# Designing a nanobody against ferredoxin:thioredoxin reductase

The target is a ferredoxin:thioredoxin reductase from an unclassified member of the Planctomycetota, and its sequence may represent just one domain. The binding site combines helical surface with neighboring loops. All structures and binding outcomes here are computed predictions, and none comes from an experiment.

Target sequence: MKEAIAGTDSKKRSLDLVEREVRERLEKWVAGTPYRFNPETSIVDTIIRGIAIRKIKAGDEYCPCRVLTGDVKKDARVVCPCVFSRAEIENDGICLCHLFVGPNYKG

Starting nanobody: DVQLVESGGGLVQPGGSLRLSCAASESISGIESMAWYRQGPGEQRELVAVIFSLGLEYYADSVKGRFTISRDNAKNMVYLLMSNLRPEDTAVYYCNRNPRGPWGQGTQVTVSS

Modelled complex:
């Protein structure tokens, strides 16, 4: 009964493991930008957990702050970091979900 | 787009409770996150709480355990239930989905004996 083993493997790919993978990917991305994670670490932790939940439930690392349509092509635009993040940070100092901030953000 | 109107503020004694409301002009089911901010006298506006569409909640350390954010998509409402209020919670409270604004008038909360 192979599905029990696969189901066990899915459950063992716990939220914590997916969170770590998401965090590592975003750390690499942000290091290549003038931006940084929000210094309020508790909201960063919350958002990264939200992205991990979306990867598990919806199949990709979608931003928890964005609406999903169910259309993979349309939703690709909101895989974190979404296509809107750079403009939001440049204009507002912080992206909509509060994950990334610009270099002059004072918290 | 969506118009957001804050209400429910007032004068309350320390230890008291208030529920703030944020009424949206249209459906909020298409809005993934909603937030409450506050600005005290002589202070910068600060993030108080966020509710995400997945049921995740964020609270600033200063209010954690005392404030509860919630949403009612059927009524197009977001709430902030404030309990065990302290004088330092005195501020104008704003709801918004955009950290930059535009900001509404807000609703004044004053905690004083």

Residues are numbered sequentially along each chain, without an antibody numbering scheme. The target's helices supply Ser42, Ile43, Thr46, Ile47, Arg49, Gly50, Ile53, Arg54, Lys57, Asn91 and Asp92 to the site, and its loops add Glu40, Pro64 to Val67, and Ile94 to His98. Each step mutates the parent sequence, meaning the best binder so far, and is judged against it.

## 1. V50M

What happens when the binder's Val50, in CDR2, grows into methionine? The valine only grazes the target's Ile43.

The mutation is predicted to strengthen binding and joins the parent sequence. Met50 reaches the target's His98, and the binder's Tyr37 now also rests against that ring. The longer, flexible side chain probably fills space that valine leaves open.

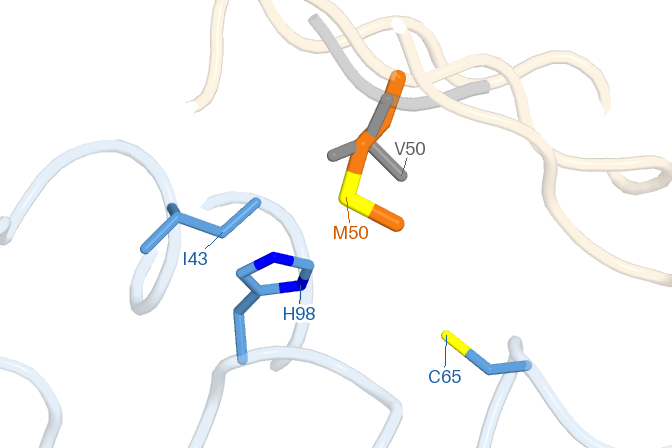
V50M beside the target's Ile43, Cys65 and His98, with the old side chain gray, the new one orange and target residues blue. Dashes in these pictures mark polar contacts in a single prediction; only those that persist from model to model count as bonds in the text.

## 2. G30N

Does a polar side chain matter at CDR1 position 30? The binder's Gly30 just brushes the target's Val67.

Predicted binding is unchanged, so glycine stays. Asn30 makes the same faint contact, apparently too peripheral to find a hydrogen-bond partner.

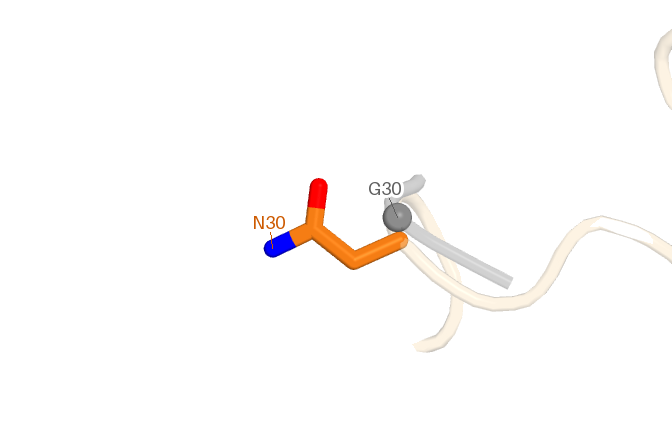
G30N, with no target residue near enough to be drawn.

## 3. E57Y

What does an aromatic ring do in place of the binder's Glu57? This CDR2 residue hardly meets the target's Thr46.

Predicted binding stays level, and the mutation is set aside. Tyr57 is just as loosely engaged with Thr46, which suggests that this position offers little surface to bury.

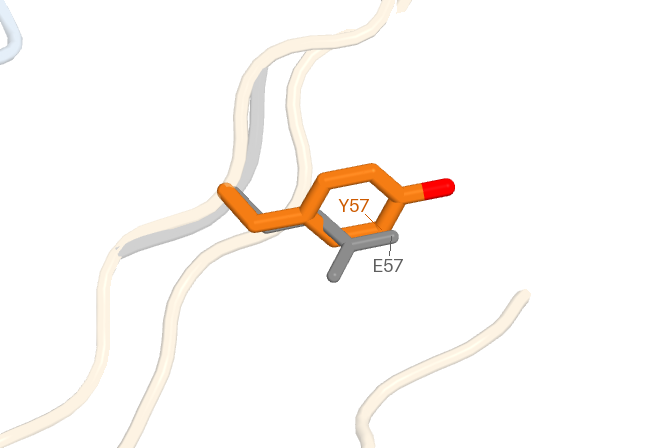
E57Y, with no target residue in drawing range.

## 4. N98G

What follows from removing the side chain of the binder's Asn98? It lies in CDR3, against the target's Leu96.

Predicted binding is improved, and Gly98 is carried forward. Glycine only skims Leu96, so added contact is not the explanation. It may spare a polar amide an awkward place beside leucine, or let the loop settle more easily.

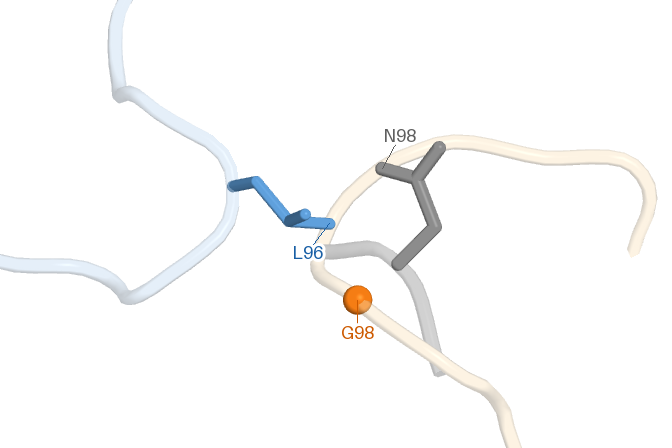
N98G next to the target's Leu96.

## 5. P99A

Can alanine stand in for the binder's Pro99? This CDR3 ring nestles among the target's Ile94, Leu96 and His98.

Predicted binding is sharply reduced, and proline stays. Ala99 loses Ile94 and only brushes the other two. The likely cost is lost nonpolar packing, together with the backbone restraint that proline provides.

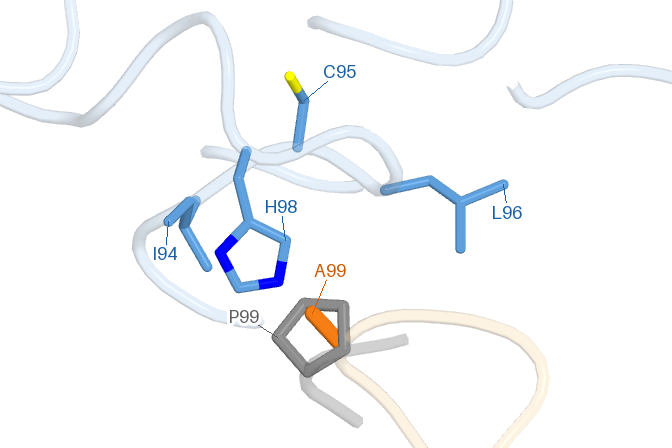
P99A with the target's Ile94, Cys95, Leu96 and His98.

## 6. R100N

How does a neutral amide compare with the binder's Arg100? This CDR3 arginine forms a salt bridge with the target's Asp92.

The two are about equal in predicted binding, so the parent sequence keeps arginine. Asn100 still lies against Asp92 and hydrogen-bonds to it. A polar partner seems sufficient here, even without a charge.

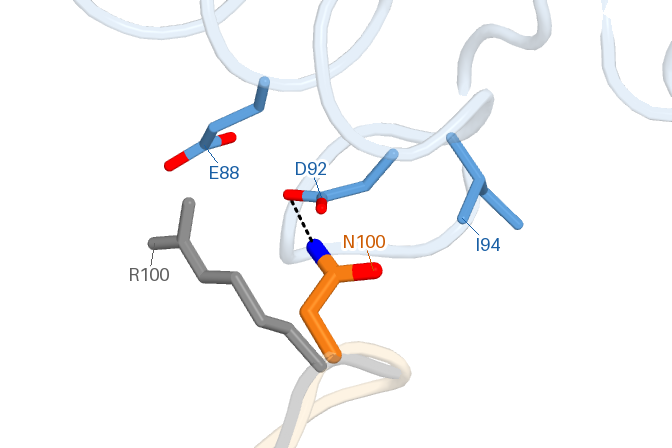
R100N near the target's Glu88, Asp92 and Ile94.

## 7. P99W

What about tryptophan at the binder's position 99? Pro99, again, contacts the target's Ile94, Leu96 and His98.

This is predicted to weaken binding greatly and is dropped. Trp99 retains Ile94 and His98 and reaches the target's Asp92, but gives up Leu96. Since both a smaller and a larger residue fare badly, proline's particular shape and rigidity probably matter.

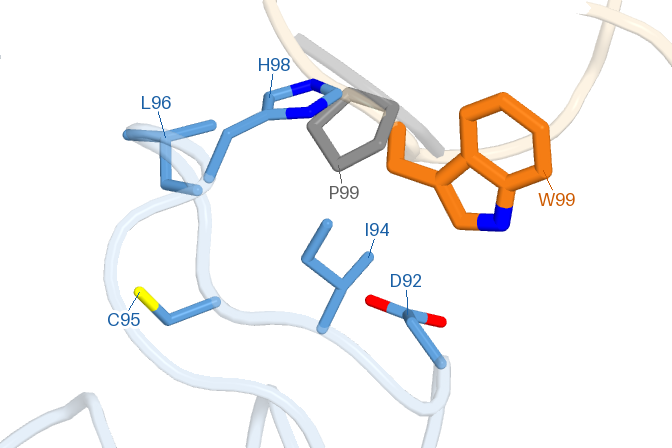
P99W with the target's Asp92, Ile94, Cys95, Leu96 and His98.

## 8. M50V

With Gly98 in the binder, what happens if Met50 returns to valine? In this parent's model, methionine lightly touches the target's Ile43, Cys65, Cys97 and His98.

The reversion brings a large drop in predicted binding, so methionine remains. Val50 holds no consistent contact with the target. As in step 1, reach appears to count, perhaps because several light contacts together fill a gap.

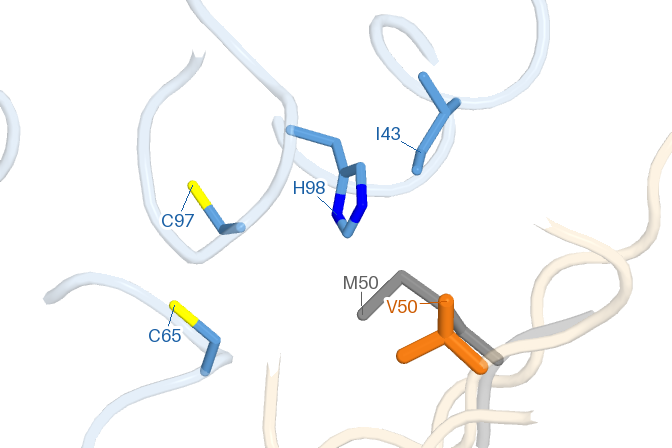
M50V among the target's Ile43, Cys65, Cys97 and His98.

## 9. E32G/F52L/S53V

How do these mutations in CDR1 and CDR2 act together? The binder's Glu32 forms a salt bridge with the target's Arg54 and lies along Cys65, Arg66 and Val67. Its Phe52 meets the target's Ile47, Pro64 and Cys65, while its Ser53 has no lasting contact.

Predicted binding is greatly improved, and all three enter the parent sequence. Gly32 gives up the salt bridge, and Leu52 keeps Ile47 and Pro64. Val53 now fits against the target's Arg54, Pro64, Cys65 and Arg66, while the binder's Leu54 loses contacts. New backbone-to-backbone hydrogen bonds join binder Val53 to target Pro64, and binder Ser33 to target Cys65.

Smaller residues at 32 and 52 may let the backbones approach closely, but no single mutation can be given the credit.

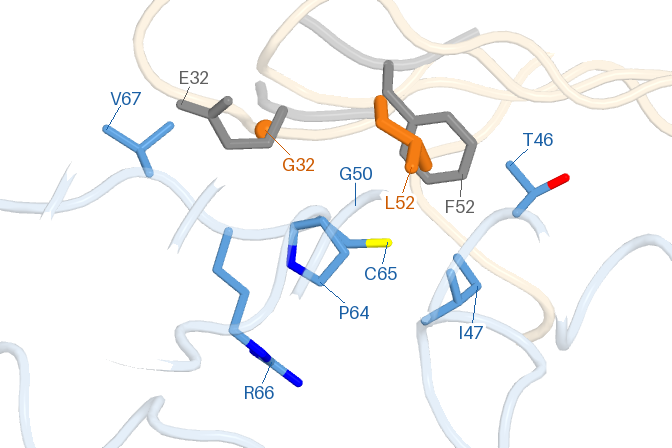
F52L/E32G with the target's Thr46, Ile47, Gly50 and Pro64 to Val67.

## 10. S29R

Does a long, charged side chain make a difference at the binder's Ser29? This CDR1 serine grazes the target's Val67.

Predicted binding holds steady, and serine is retained. Arg29 likewise only skims Val67. Like position 30, it seems to lie at the fringe of the interface.

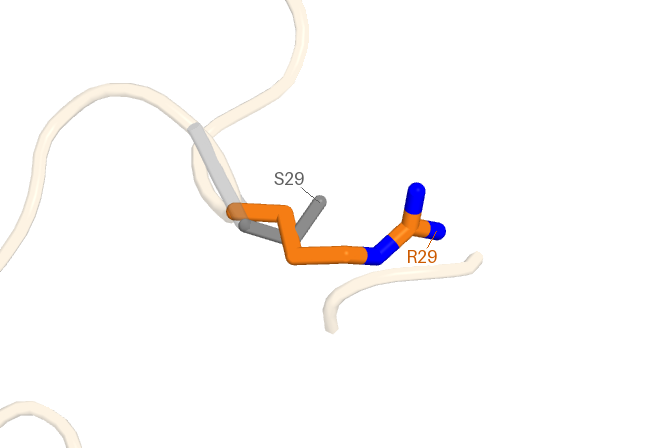
S29R, with no target residue close enough to show.

## 11. G32K

How does lysine fare in place of the binder's Gly32? The glycine sits lightly against the target's Cys65 and Val67.

The mutation is predicted to weaken binding severely, so Gly32 stays. Lys32 presses against the target's Cys65 and Arg66. It probably crowds this close approach while bringing positive charge near the target's Arg54 and Arg66.

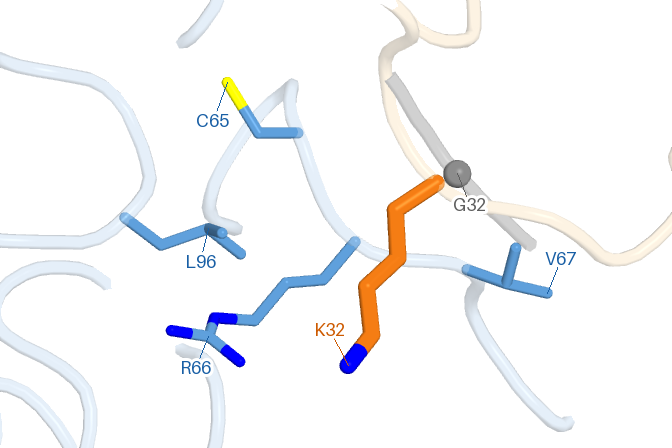
G32K beside the target's Cys65, Arg66, Val67 and Leu96.

## 12. L56V

What comes of shortening the binder's Leu56 to valine? This CDR2 leucine leans on the target's Arg49 and Ile53.

There is no clear change in predicted binding, and leucine is kept. Val56 has only glancing contact with those residues and the target's Thr46. Tight packing at this spot apparently contributes little.

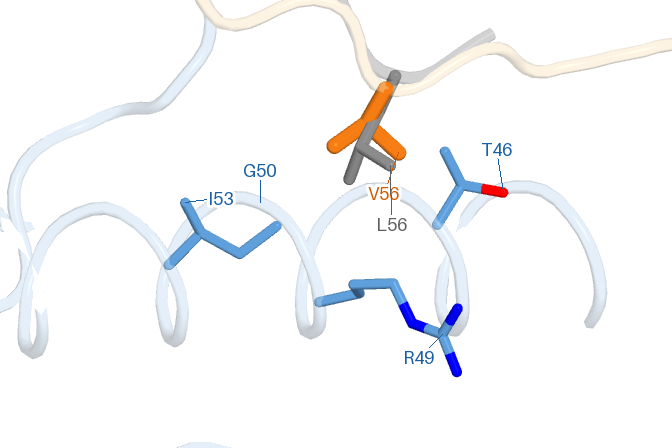
L56V near the target's Thr46, Arg49, Gly50 and Ile53.

## 13. Y58Q

How does glutamine compare with the binder's Tyr58? The CDR2 ring covers the target's Ser42 and Ile43.

Predicted binding is reduced, and tyrosine stays. Gln58 keeps both contacts and even hydrogen-bonds to the target's Ser42 and Thr46, so the contacts alone do not explain the loss. The ring may cover Ile43 better, while the new hydrogen bonds may merely replace ones made with water.

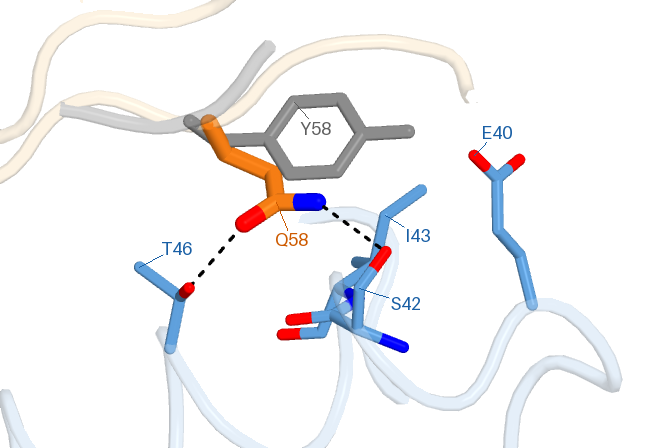
Y58Q with the target's Glu40, Ser42, Ile43 and Thr46.

## 14. L52K

What does a charge do at the binder's position 52? Leu52 rests on the target's Ile47 and Pro64.

Predicted binding falls steeply, and the mutation is discarded. The model cannot place this variant reliably, so its contacts are unknown. Burying a lysine charge against such a nonpolar patch is a plausible cause.

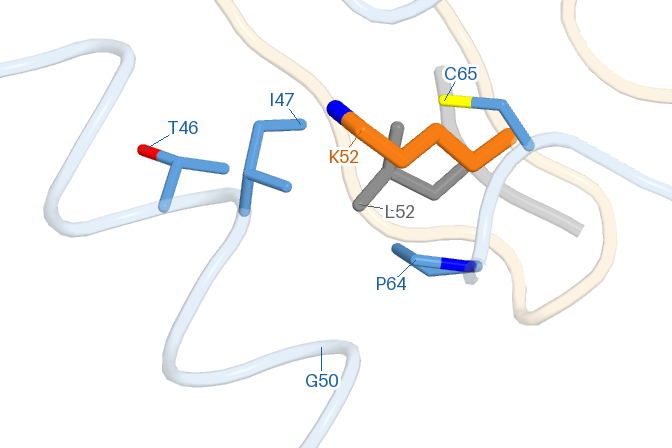
L52K with the target's Thr46, Ile47, Gly50, Pro64 and Cys65.

## 15. G98I

With the target's Leu96 nearby, what does isoleucine do at the binder's position 98? Gly98 only skims that leucine.

Isoleucine is predicted to weaken binding, so glycine remains. Ile98 makes no persistent target contact, although the binder's Arg100 gains a hydrogen bond to the backbone of the target's Asn91. Glycine outperforms both asparagine and isoleucine, suggesting that the loop needs room or flexibility here.

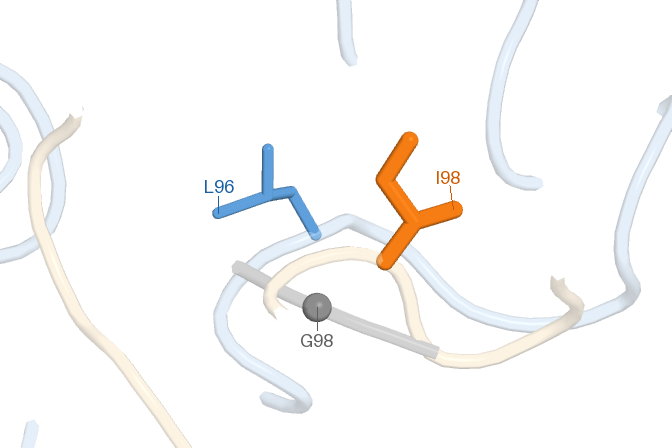
G98I next to the target's Leu96.

## 16. M50V/L52Y/V53S

What is the joint effect of these CDR2 mutations? The binder's Met50 contacts the target's Ile43 and His98, and its Leu52 meets Ile47 and Pro64. Its Val53 lies against the target's Arg54 and Pro64 to Arg66.

Predicted binding is much reduced, and the parent sequence stands. Tyr52 spreads over more of the target and hydrogen-bonds to the Cys97 backbone. Ser53 hydrogen-bonds to the target's Arg54 and the backbone of Pro64 and Arg66. However, Val50 only brushes its neighbors, the backbone bond from binder Ser33 to target Cys65 disappears, and binder Tyr37 no longer lies against target His98.

The added polar bonds seem not to make up for these losses. M50V alone was costly in step 8, so the separate effects of Tyr52 and Ser53 remain unknown.

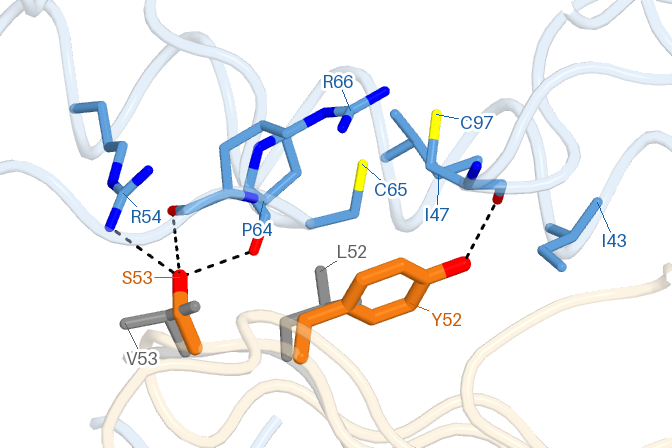
L52Y/V53S with the target's Ile43, Ile47, Arg54, Pro64, Cys65, Arg66 and Cys97.

## What this target wants from a binder

The best design carries E32G/V50M/F52L/S53V/N98G. It is predicted to bind far more strongly than the starting nanobody, with a confidently modelled interface.

Final sequence: DVQLVESGGGLVQPGGSLRLSCAASESISGIGSMAWYRQGPGEQRELVAMILVLGLEYYADSVKGRFTISRDNAKNMVYLLMSNLRPEDTAVYYCNRGPRGPWGQGTQVTVSS

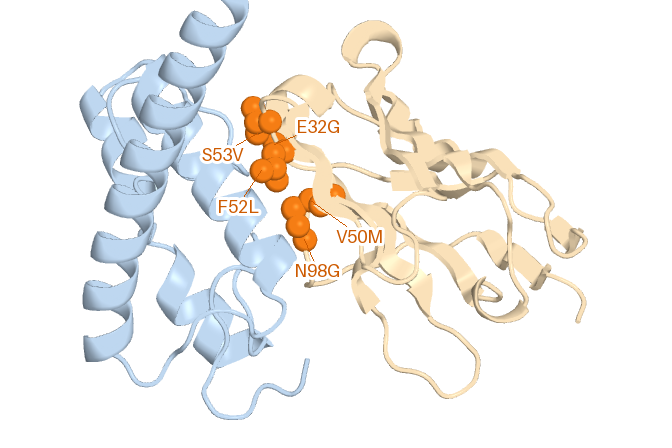
The whole final complex, with the target pale blue, the binder pale orange and side chains that differ from the start as orange spheres.

The predictions favor a close, largely nonpolar fit. In the binder, that means a long methionine at 50 reaching the target's Ile43 and His98, an aromatic ring at 58 over Ser42 and Ile43, and proline at 99 against Ile94, Leu96 and His98. The binder's Gly32, Leu52 and Val53 are favored as a set, accompanied by backbone hydrogen bonds to the target's Pro64 and Cys65. Glycine is preferred at binder position 98. Framework residues Tyr37 and Leu47 also contact the target's His98, though neither was varied.

Binder position 100 accepts arginine or asparagine opposite the target's Asp92, and positions 29, 30, 56 and 57 tolerate the substitutions tried. The predictions argue against lysine at 32 or 52, valine at 50, larger residues at 98, and alanine or tryptophan at 99. They also caution against giving up well-fitted nonpolar side chains just to add hydrogen bonds.